A binder to this site on a YwbE family protein must engage a surface where charged side chains lie among exposed backbone and small nonpolar patches. Burying a polar group strips it of water, a cost that has to be repaid by a well-placed partner. Variants of an antibody Fv were compared on this surface, each against the best design so far, termed the reference. All structures and binding outcomes were predicted computationally, and none was measured.

Target sequence: MADEKERQRTQATQGYNPDGKKRSDIKPGTEVCIVLKEDQRTGKLTEGKVKDILTKSAAHPHGIKVRLQTGEIGRVKRIVG

Starting Fv, numbered sequentially along each chain: VH: QVQLQESGPGLVKPSETLSLTCTVSGFSVRYWELHWVRQAPGKGLEWLGVITGVGVTFYNTPFTSRLTISVDTSKNQFSLKLSSVTAADTAVYYCARTEDFALGHWGQGTLVTVSS VL: EIVLTQSPDFQSVTPKEKVTITCRASQSVLSDLHWYQQKPDQSPKLLIKHASSLESGIPSRFSGSGSGTDFTLTINSLEAEDAATYYCQQSYSFPLTFGQGTKLEIK

The predicted pose of the binder on its target:
Amino acid sequence: MADEKERQRTQATQGYNPDGKKRSDIKPGTEVCIVLKEDQRTGKLTEGKVKDILTKSAAHPHGIKVRLQTGEIGRVKRIVG
Amino acid sequence: QVQLQESGPGLVKPSETLSLTCTVSGFSVRYWELHWVRQAPGKGLEWLGVITGVGVTFYNTPFTSRLTISVDTSKNQFSLKLSSVTAADTAVYYCARTEDFALGHWGQGTLVTVSS
Amino acid sequence: EIVLTQSPDFQSVTPKEKVTITCRASQSVLSDLHWYQQKPDQSPKLLIKHASSLESGIPSRFSGSGSGTDFTLTINSLEAEDAATYYCQQSYSFPLTFGQGTKLEIK
Repeated sequence: MADEKERQRTQATQGYNPDGKKRSDIKPGTEVCIVLKEDQRTGKLTEGKVKDILTKSAAHPHGIKVRLQTGEIGRVKRIVG
Repeated sequence: QVQLQESGPGLVKPSETLSLTCTVSGFSVRYWELHWVRQAPGKGLEWLGVITGVGVTFYNTPFTSRLTISVDTSKNQFSLKLSSVTAADTAVYYCARTEDFALGHWGQGTLVTVSS
Repeated sequence: EIVLTQSPDFQSVTPKEKVTITCRASQSVLSDLHWYQQKPDQSPKLLIKHASSLESGIPSRFSGSGSGTDFTLTINSLEAEDAATYYCQQSYSFPLTFGQGTKLEIK
């Protein structure tokens, strides 16, 4: 049951690029993987749900900047759901 | 001391499923993008797909119907299954991890031959 | 899909010479273009990330330049150990793509 939901969610996102470069693809509550400023050299991912969208523009080439509900701030690398 | 190592059968029969595992050390698969890349003998590098530690995948277009990449955080492993193989799937298969969004860490590669 | 086209496909080179390999993207990848070296029977090795950033442990004779669609890998004084195949790869958008490769051999 849980594996099927994960598989279905993954397959649903397979048809488009799941990057976080467009502000319109992200809203509070969206599950994302972000890269913190301290992790930019490695690309290590931090997962969480979006609380605030910090990028003002409609798009950003390196990802929309967000604050997670747990407080972390970084640019979205992947939209999970 | 980041290390990745591919394992799995080196010979697969046509129409069957190719199955490989990448075992890693020096990092947790949970926090990284993890990739599969292959290289047919004498040919260039072909990107197959990516998975994050939370299960988000993207597969290269020719493989969307046949490829499954999965991750097992408890074993610190990720894997590849490629169904309905033909001789065209004969290749060296590499697992790789990102380094600043480039593929900075690679396994040694494992040759998989598809033959009757 | 972003196609990366390398030039030349093959080059036979003399030690100590300057070697230039180009990579042209079918659309802008900004600076999200990386270079790899692959010697026979070995895994690819990251040389240059983000067009121009030399990876730790790579000799300074290697350098990269470019942005957008046109990129260059340069080996300023070729050594015999540099005989290998070189690939560019873009990480700007999925699917990730590699160039077709440039094989360097020693004369």

In the starting binder, VL F94I was predicted to reduce binding. VL Phe94, in CDR-L3, had rested against target Pro18 and Arg78, whereas the isoleucine variant could not be placed reliably. A branched aliphatic side chain may be a poor partner for that arginine.

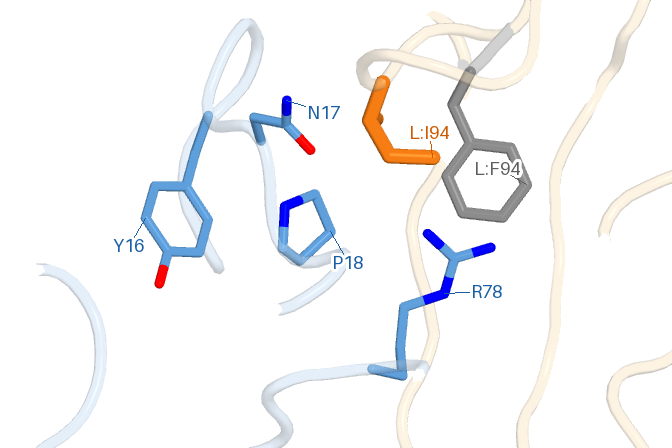
VL F94I beside target Pro18 and Arg78, with the old side chain gray, the new orange and target residues blue. Only one of the repeated predictions is pictured each time, with dashes for its possible hydrogen bonds; the description keeps to bonds found in a majority of the models.

The mutations VH Y31E/VL S93R were made, and the predicted outcome was a decline in binding. VH Tyr31 had lain against target Lys44 and shared a backbone hydrogen bond with target Leu45, while VL Ser93 only grazed target Asn17. No dependable complex emerged, and the two effects could not be separated.

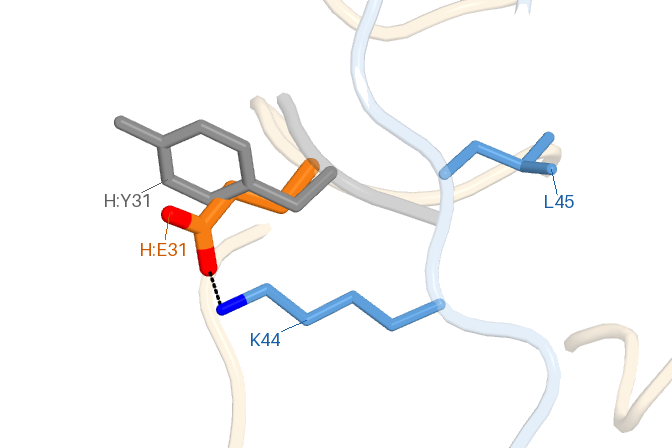
VH Y31E beside target Lys44 and Leu45.

Set against the reference, VH D100G was far superior in predicted binding and was carried forward. Glycine gave up the aspartate's packing against target Arg41 but kept the backbone hydrogen bonds to target Arg41 and Thr42, adding one to target Lys77. As the Fv shifted, VH Glu99 formed a salt bridge with target Arg41, and VH Phe58 left target Tyr16. Removing the side chain probably let CDR-H3 settle more comfortably against the target backbone.

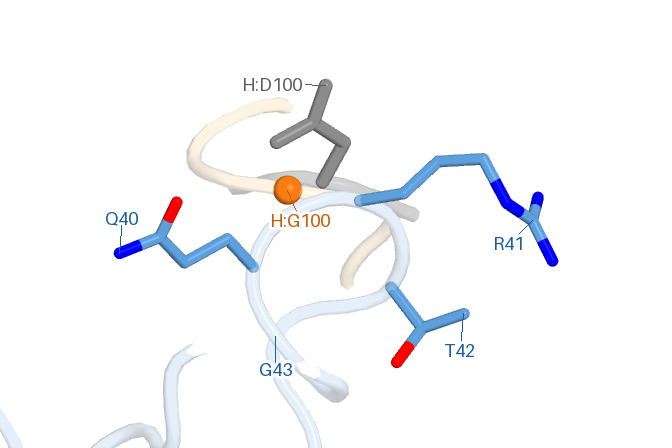
VH D100G beside target Gln40, Arg41, Thr42 and Gly43.

Where VH V54K/E99Q was introduced, computed affinity slipped. VH Lys54 added a salt bridge to the valine's contact with target Glu47 and reached target Val80, but VH Gln99 lost the bridge to target Arg41. Both mutations made the binder more positive, which may be unfavorable opposite a largely basic site.

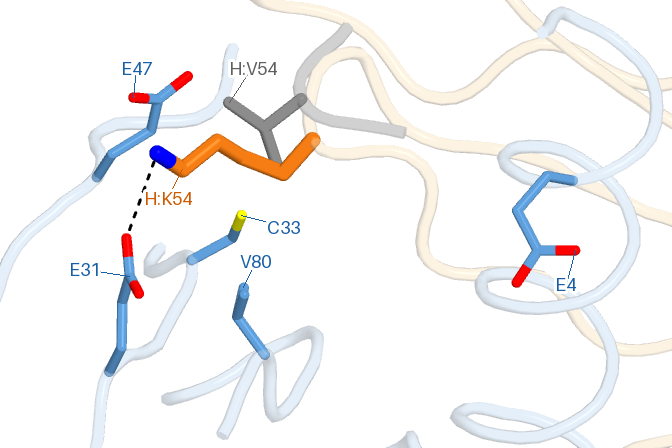
VH V54K beside target Glu47 and Val80.

Following VH Y31D/VL F94Y, the binder was expected to bind far less tightly. VH Asp31 retained the tyrosine's contacts, while VL Tyr94 stayed against target Arg78 but lost target Pro18. The salt bridge from VH Glu99 to target Arg41 also disappeared, and new packing against target Gln14 and Val35 apparently did not compensate.

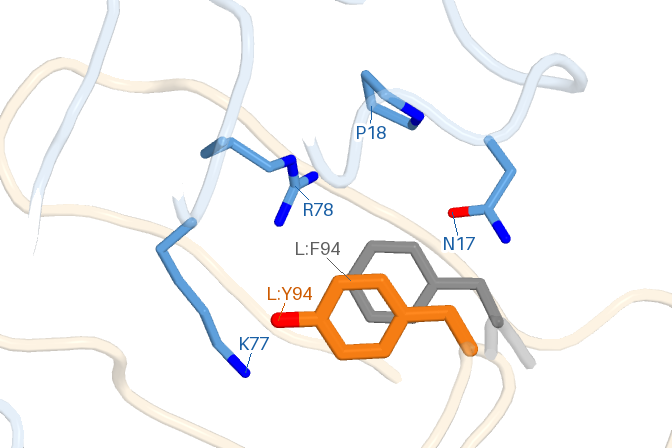
VL F94Y beside target Pro18, Lys77 and Arg78.

In this binder, VH E99L/F101E boosted predicted binding, giving a new reference. VH Leu99 gave up the salt bridge to target Arg41, and VH Glu101 exchanged the phenylalanine's packing against target Lys77 for a marginal contact with target His62. The Fv moved, bringing VH Val54 onto target Val80 and VH Val56 onto target Pro18. The local losses did not explain the gain, which may have come from this repositioning.

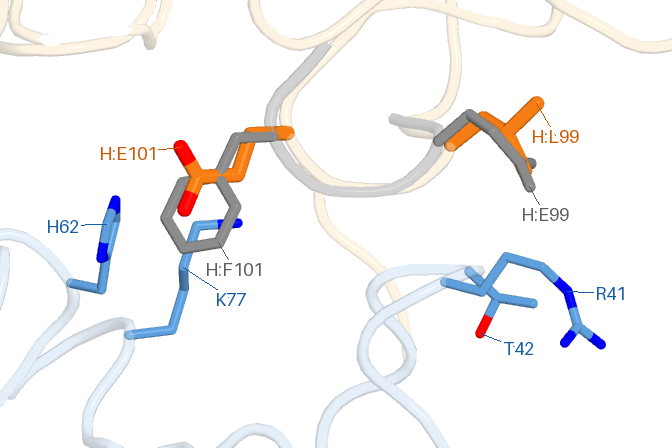
VH E99L/F101E beside target Arg41, Thr42, His62 and Lys77.

The mutation VH R30N was made, and modelled binding declined steeply. VH Arg30 had formed a salt bridge with target Glu47, whereas asparagine held no lasting contact, presumably lacking both the reach and the charge. VH Thr52 also parted from target Arg78, and VL Phe94 from target Pro18.

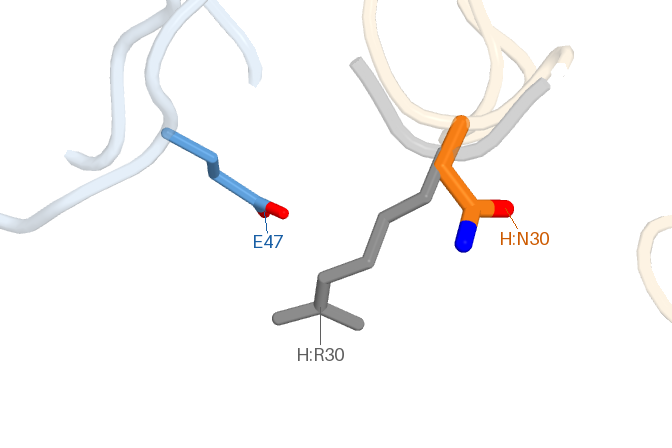
VH R30N beside target Glu47.

Compared with the reference, VH V29L/VL D32N was indistinguishable in predicted binding and was not retained. Neither residue at VH position 29 engaged the target steadily. VL Asn32 lost a faint contact with target His62, and VL Lys49 its hydrogen bond to the backbone of target Arg41, at no evident net cost.

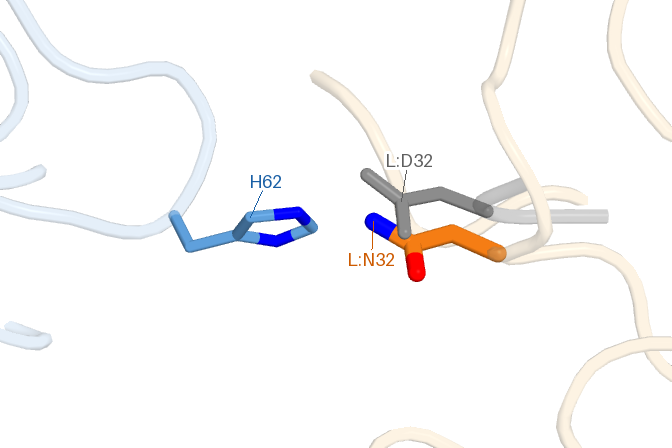
VL D32N beside target His62.

With VH R97L/G100L, computed affinity fell sharply. VH Arg97 had only brushed target Thr42, while VH Gly100 had bonded to the backbone of target Arg41 and Thr42. The variant had no reliable placement. Leucine may have crowded that close backbone approach, although the loss of the arginine could also have disturbed CDR-H3.

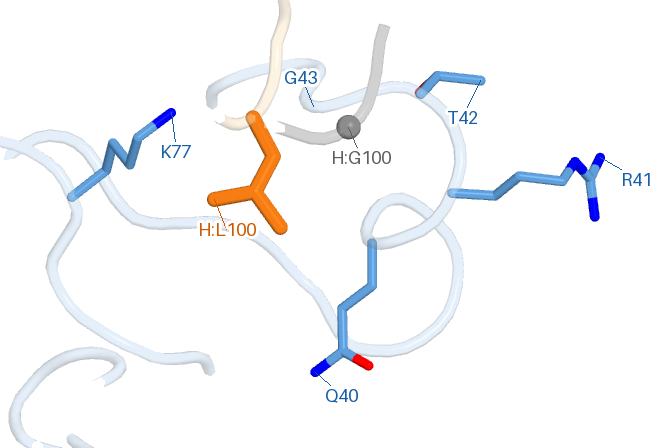
VH G100L laid onto the earlier design's pose, beside target Arg41, Thr42 and Lys77.

After VH L99I/G100Y, the binder was predicted to hold the target far less tightly. VH Ile99 remained as peripheral as leucine, but VH Tyr100 lost the backbone bond to target Arg41, keeping that to target Thr42. In the shifted complex, VH Glu101 replaced VH Glu33 as the salt-bridge partner of target Lys77, and packing against target Pro18 and Pro61 was lost. Bulk at VH position 100 was again a plausible cause, though not isolated.

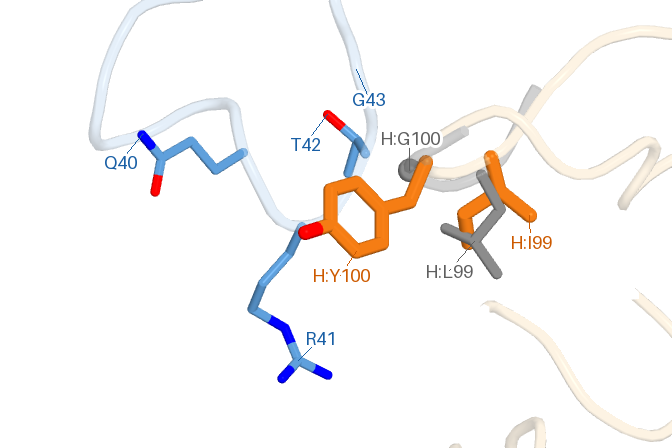
VH L99I/G100Y beside target Gln40, Arg41, Thr42 and Gly43.

In this binder, VL Y92Q did not appreciably alter predicted binding, and the reference stood. Tyrosine and glutamine both made a backbone hydrogen bond to target Lys21, suggesting that the aromatic ring was dispensable.

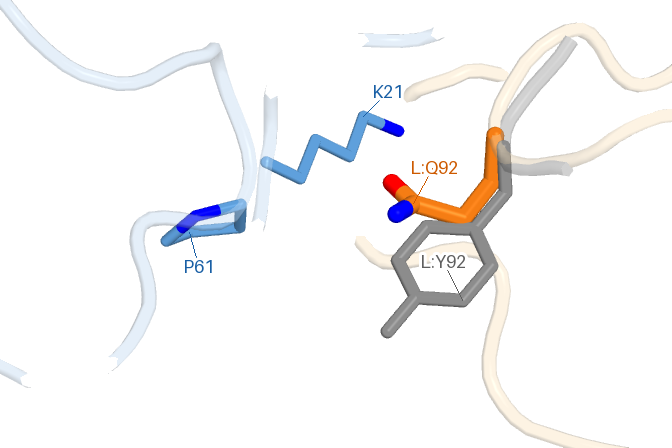
VL Y92Q beside target Lys21 and Pro61.

The mutation VH T98S was made, and the outcome was a large decline in predicted binding. VH Thr98 had only skimmed target Thr42 and Gly43, yet the serine variant yielded no trustworthy complex. Such light contacts did not explain the result; the smaller residue may have supported the loop less well.

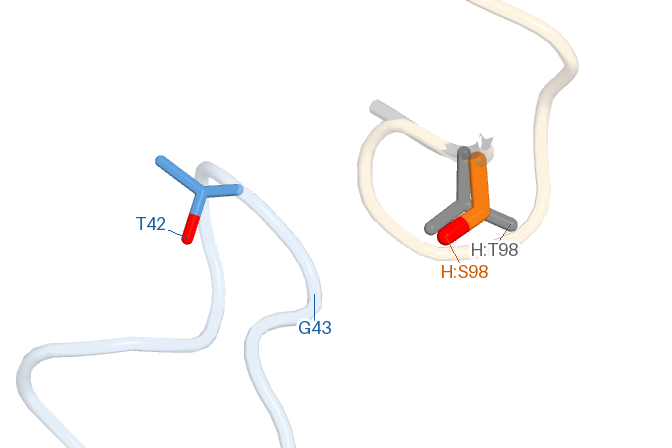
VH T98S laid onto the earlier design's pose, beside target Thr42 and Gly43.

Against the reference, VL D32I/F94E was superior in modelled binding and took its place. VL Ile32 packed against target His62, which aspartate had scarcely reached, and VL Glu94 replaced aromatic packing against target Pro18 and Arg78 with a salt bridge to the arginine. The Fv shifted, drawing VH Val56 and VH Phe58 away from target Pro18. The nonpolar contact, the charge pair or both could have supplied the gain.

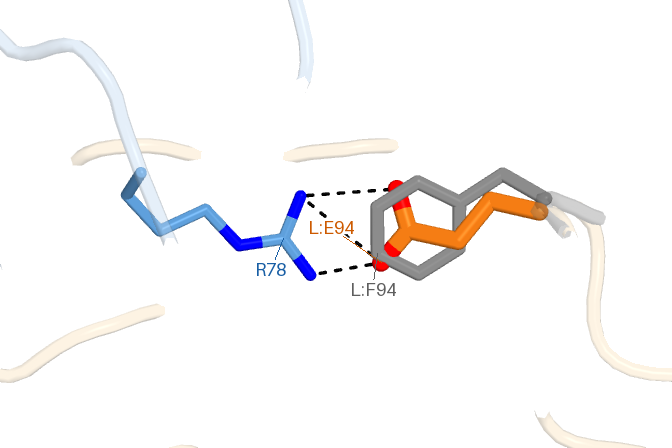
VL F94E beside target Arg78, with the old binder laid onto the new pose.

Where VH V50Y/G53Q was introduced, predicted affinity dropped steeply. VH Val50 had lightly touched target Arg78, and VH Gly53 had no persistent partner. The variant could not be positioned with confidence, perhaps because CDR-H2 lacked room for one or both larger side chains.

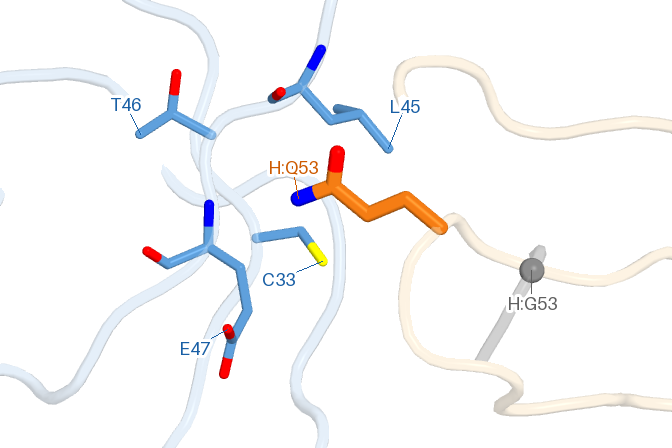
VH G53Q beside target Cys33, Leu45, Thr46 and Glu47.

Following VH F58P/VL Y92L, the binder was expected to bind less tightly. VH Pro58 made fuller contact with target Arg78 than phenylalanine had, VL Leu92 kept the backbone bond to target Lys21, and VH Glu101 gained a hydrogen bond to target His62. These contacts left the decline unexplained, although proline may have strained the backbone.

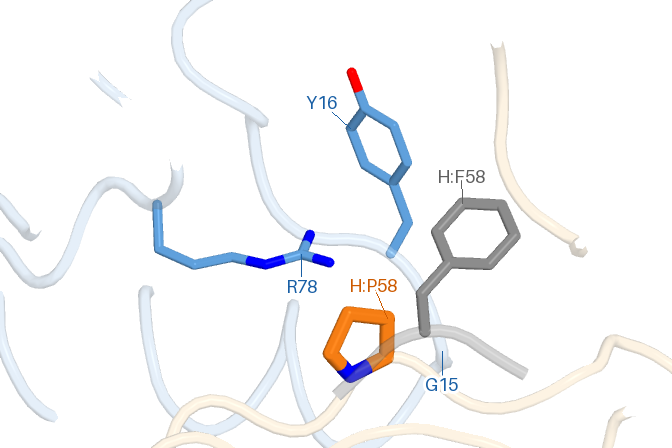
VH F58P beside target Gly15, Tyr16 and Arg78.

In this binder, VH T98Q/VL K49R left predicted binding essentially unchanged and was not adopted. VH Gln98 turned a glancing contact with target Gly43 into packing and a hydrogen bond to its backbone. VL Arg49, in the framework, preserved the lysine's bond to the backbone of target Arg41, and VH Glu33 gained packing against target Arg78. Added contacts thus brought no net benefit.

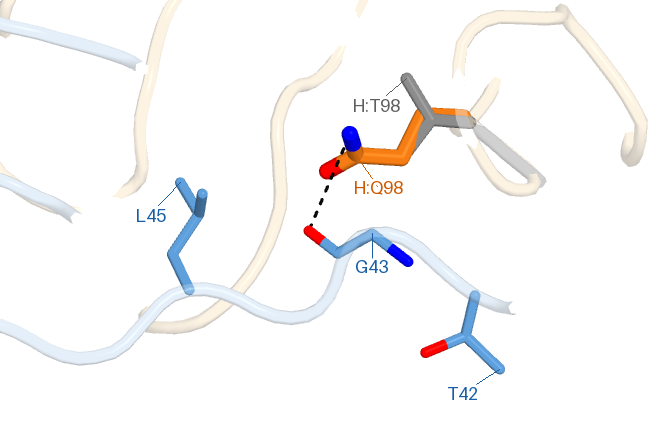
VH T98Q beside target Thr42, Gly43 and Leu45, with the old binder laid onto the new pose.

The best design overall combined VH E99L/D100G/F101E with VL D32I/F94E. Its interface was modelled with confidence, and its predicted binding far exceeded that of the starting Fv.

Final sequence: VH: QVQLQESGPGLVKPSETLSLTCTVSGFSVRYWELHWVRQAPGKGLEWLGVITGVGVTFYNTPFTSRLTISVDTSKNQFSLKLSSVTAADTAVYYCARTLGEALGHWGQGTLVTVSS VL: EIVLTQSPDFQSVTPKEKVTITCRASQSVLSILHWYQQKPDQSPKLLIKHASSLESGIPSRFSGSGSGTDFTLTINSLEAEDAATYYCQQSYSEPLTFGQGTKLEIK

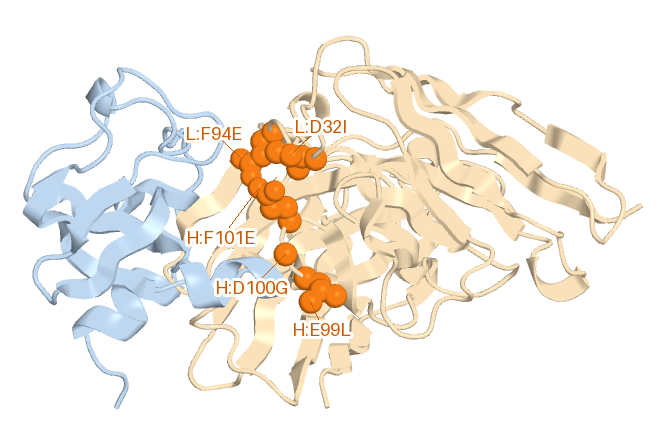
The final complex, with the target pale blue, the binder pale orange and side chains differing from the start as orange spheres.

Taken together, the predictions favored close backbone pairing surrounded by complementary charges. Glycine was preferred at VH position 100, against target Arg41 and Thr42, and a long cationic side chain at VH position 30, opposite target Glu47. Acidic side chains met the basic patch, with VH Glu33 bridging target Lys77 and Arg78, and VL Glu94 joining it at the arginine. The aromatic VH Tyr31 and Trp32 covered target Thr42 to Leu45, while aliphatic residues lay against target Val80 (VH Val54 and Val56) and target Pro61 and His62 (VL Leu30 and Ile32). Several of these assignments rested on modelled contacts or paired mutations alone.

The predictions disfavored asparagine at VH position 30, serine at VH position 98 and isoleucine at VL position 94. Less directly, paired mutations argued against bulk at VH positions 50, 53 and 100, acidic residues at VH position 31 and proline at VH position 58.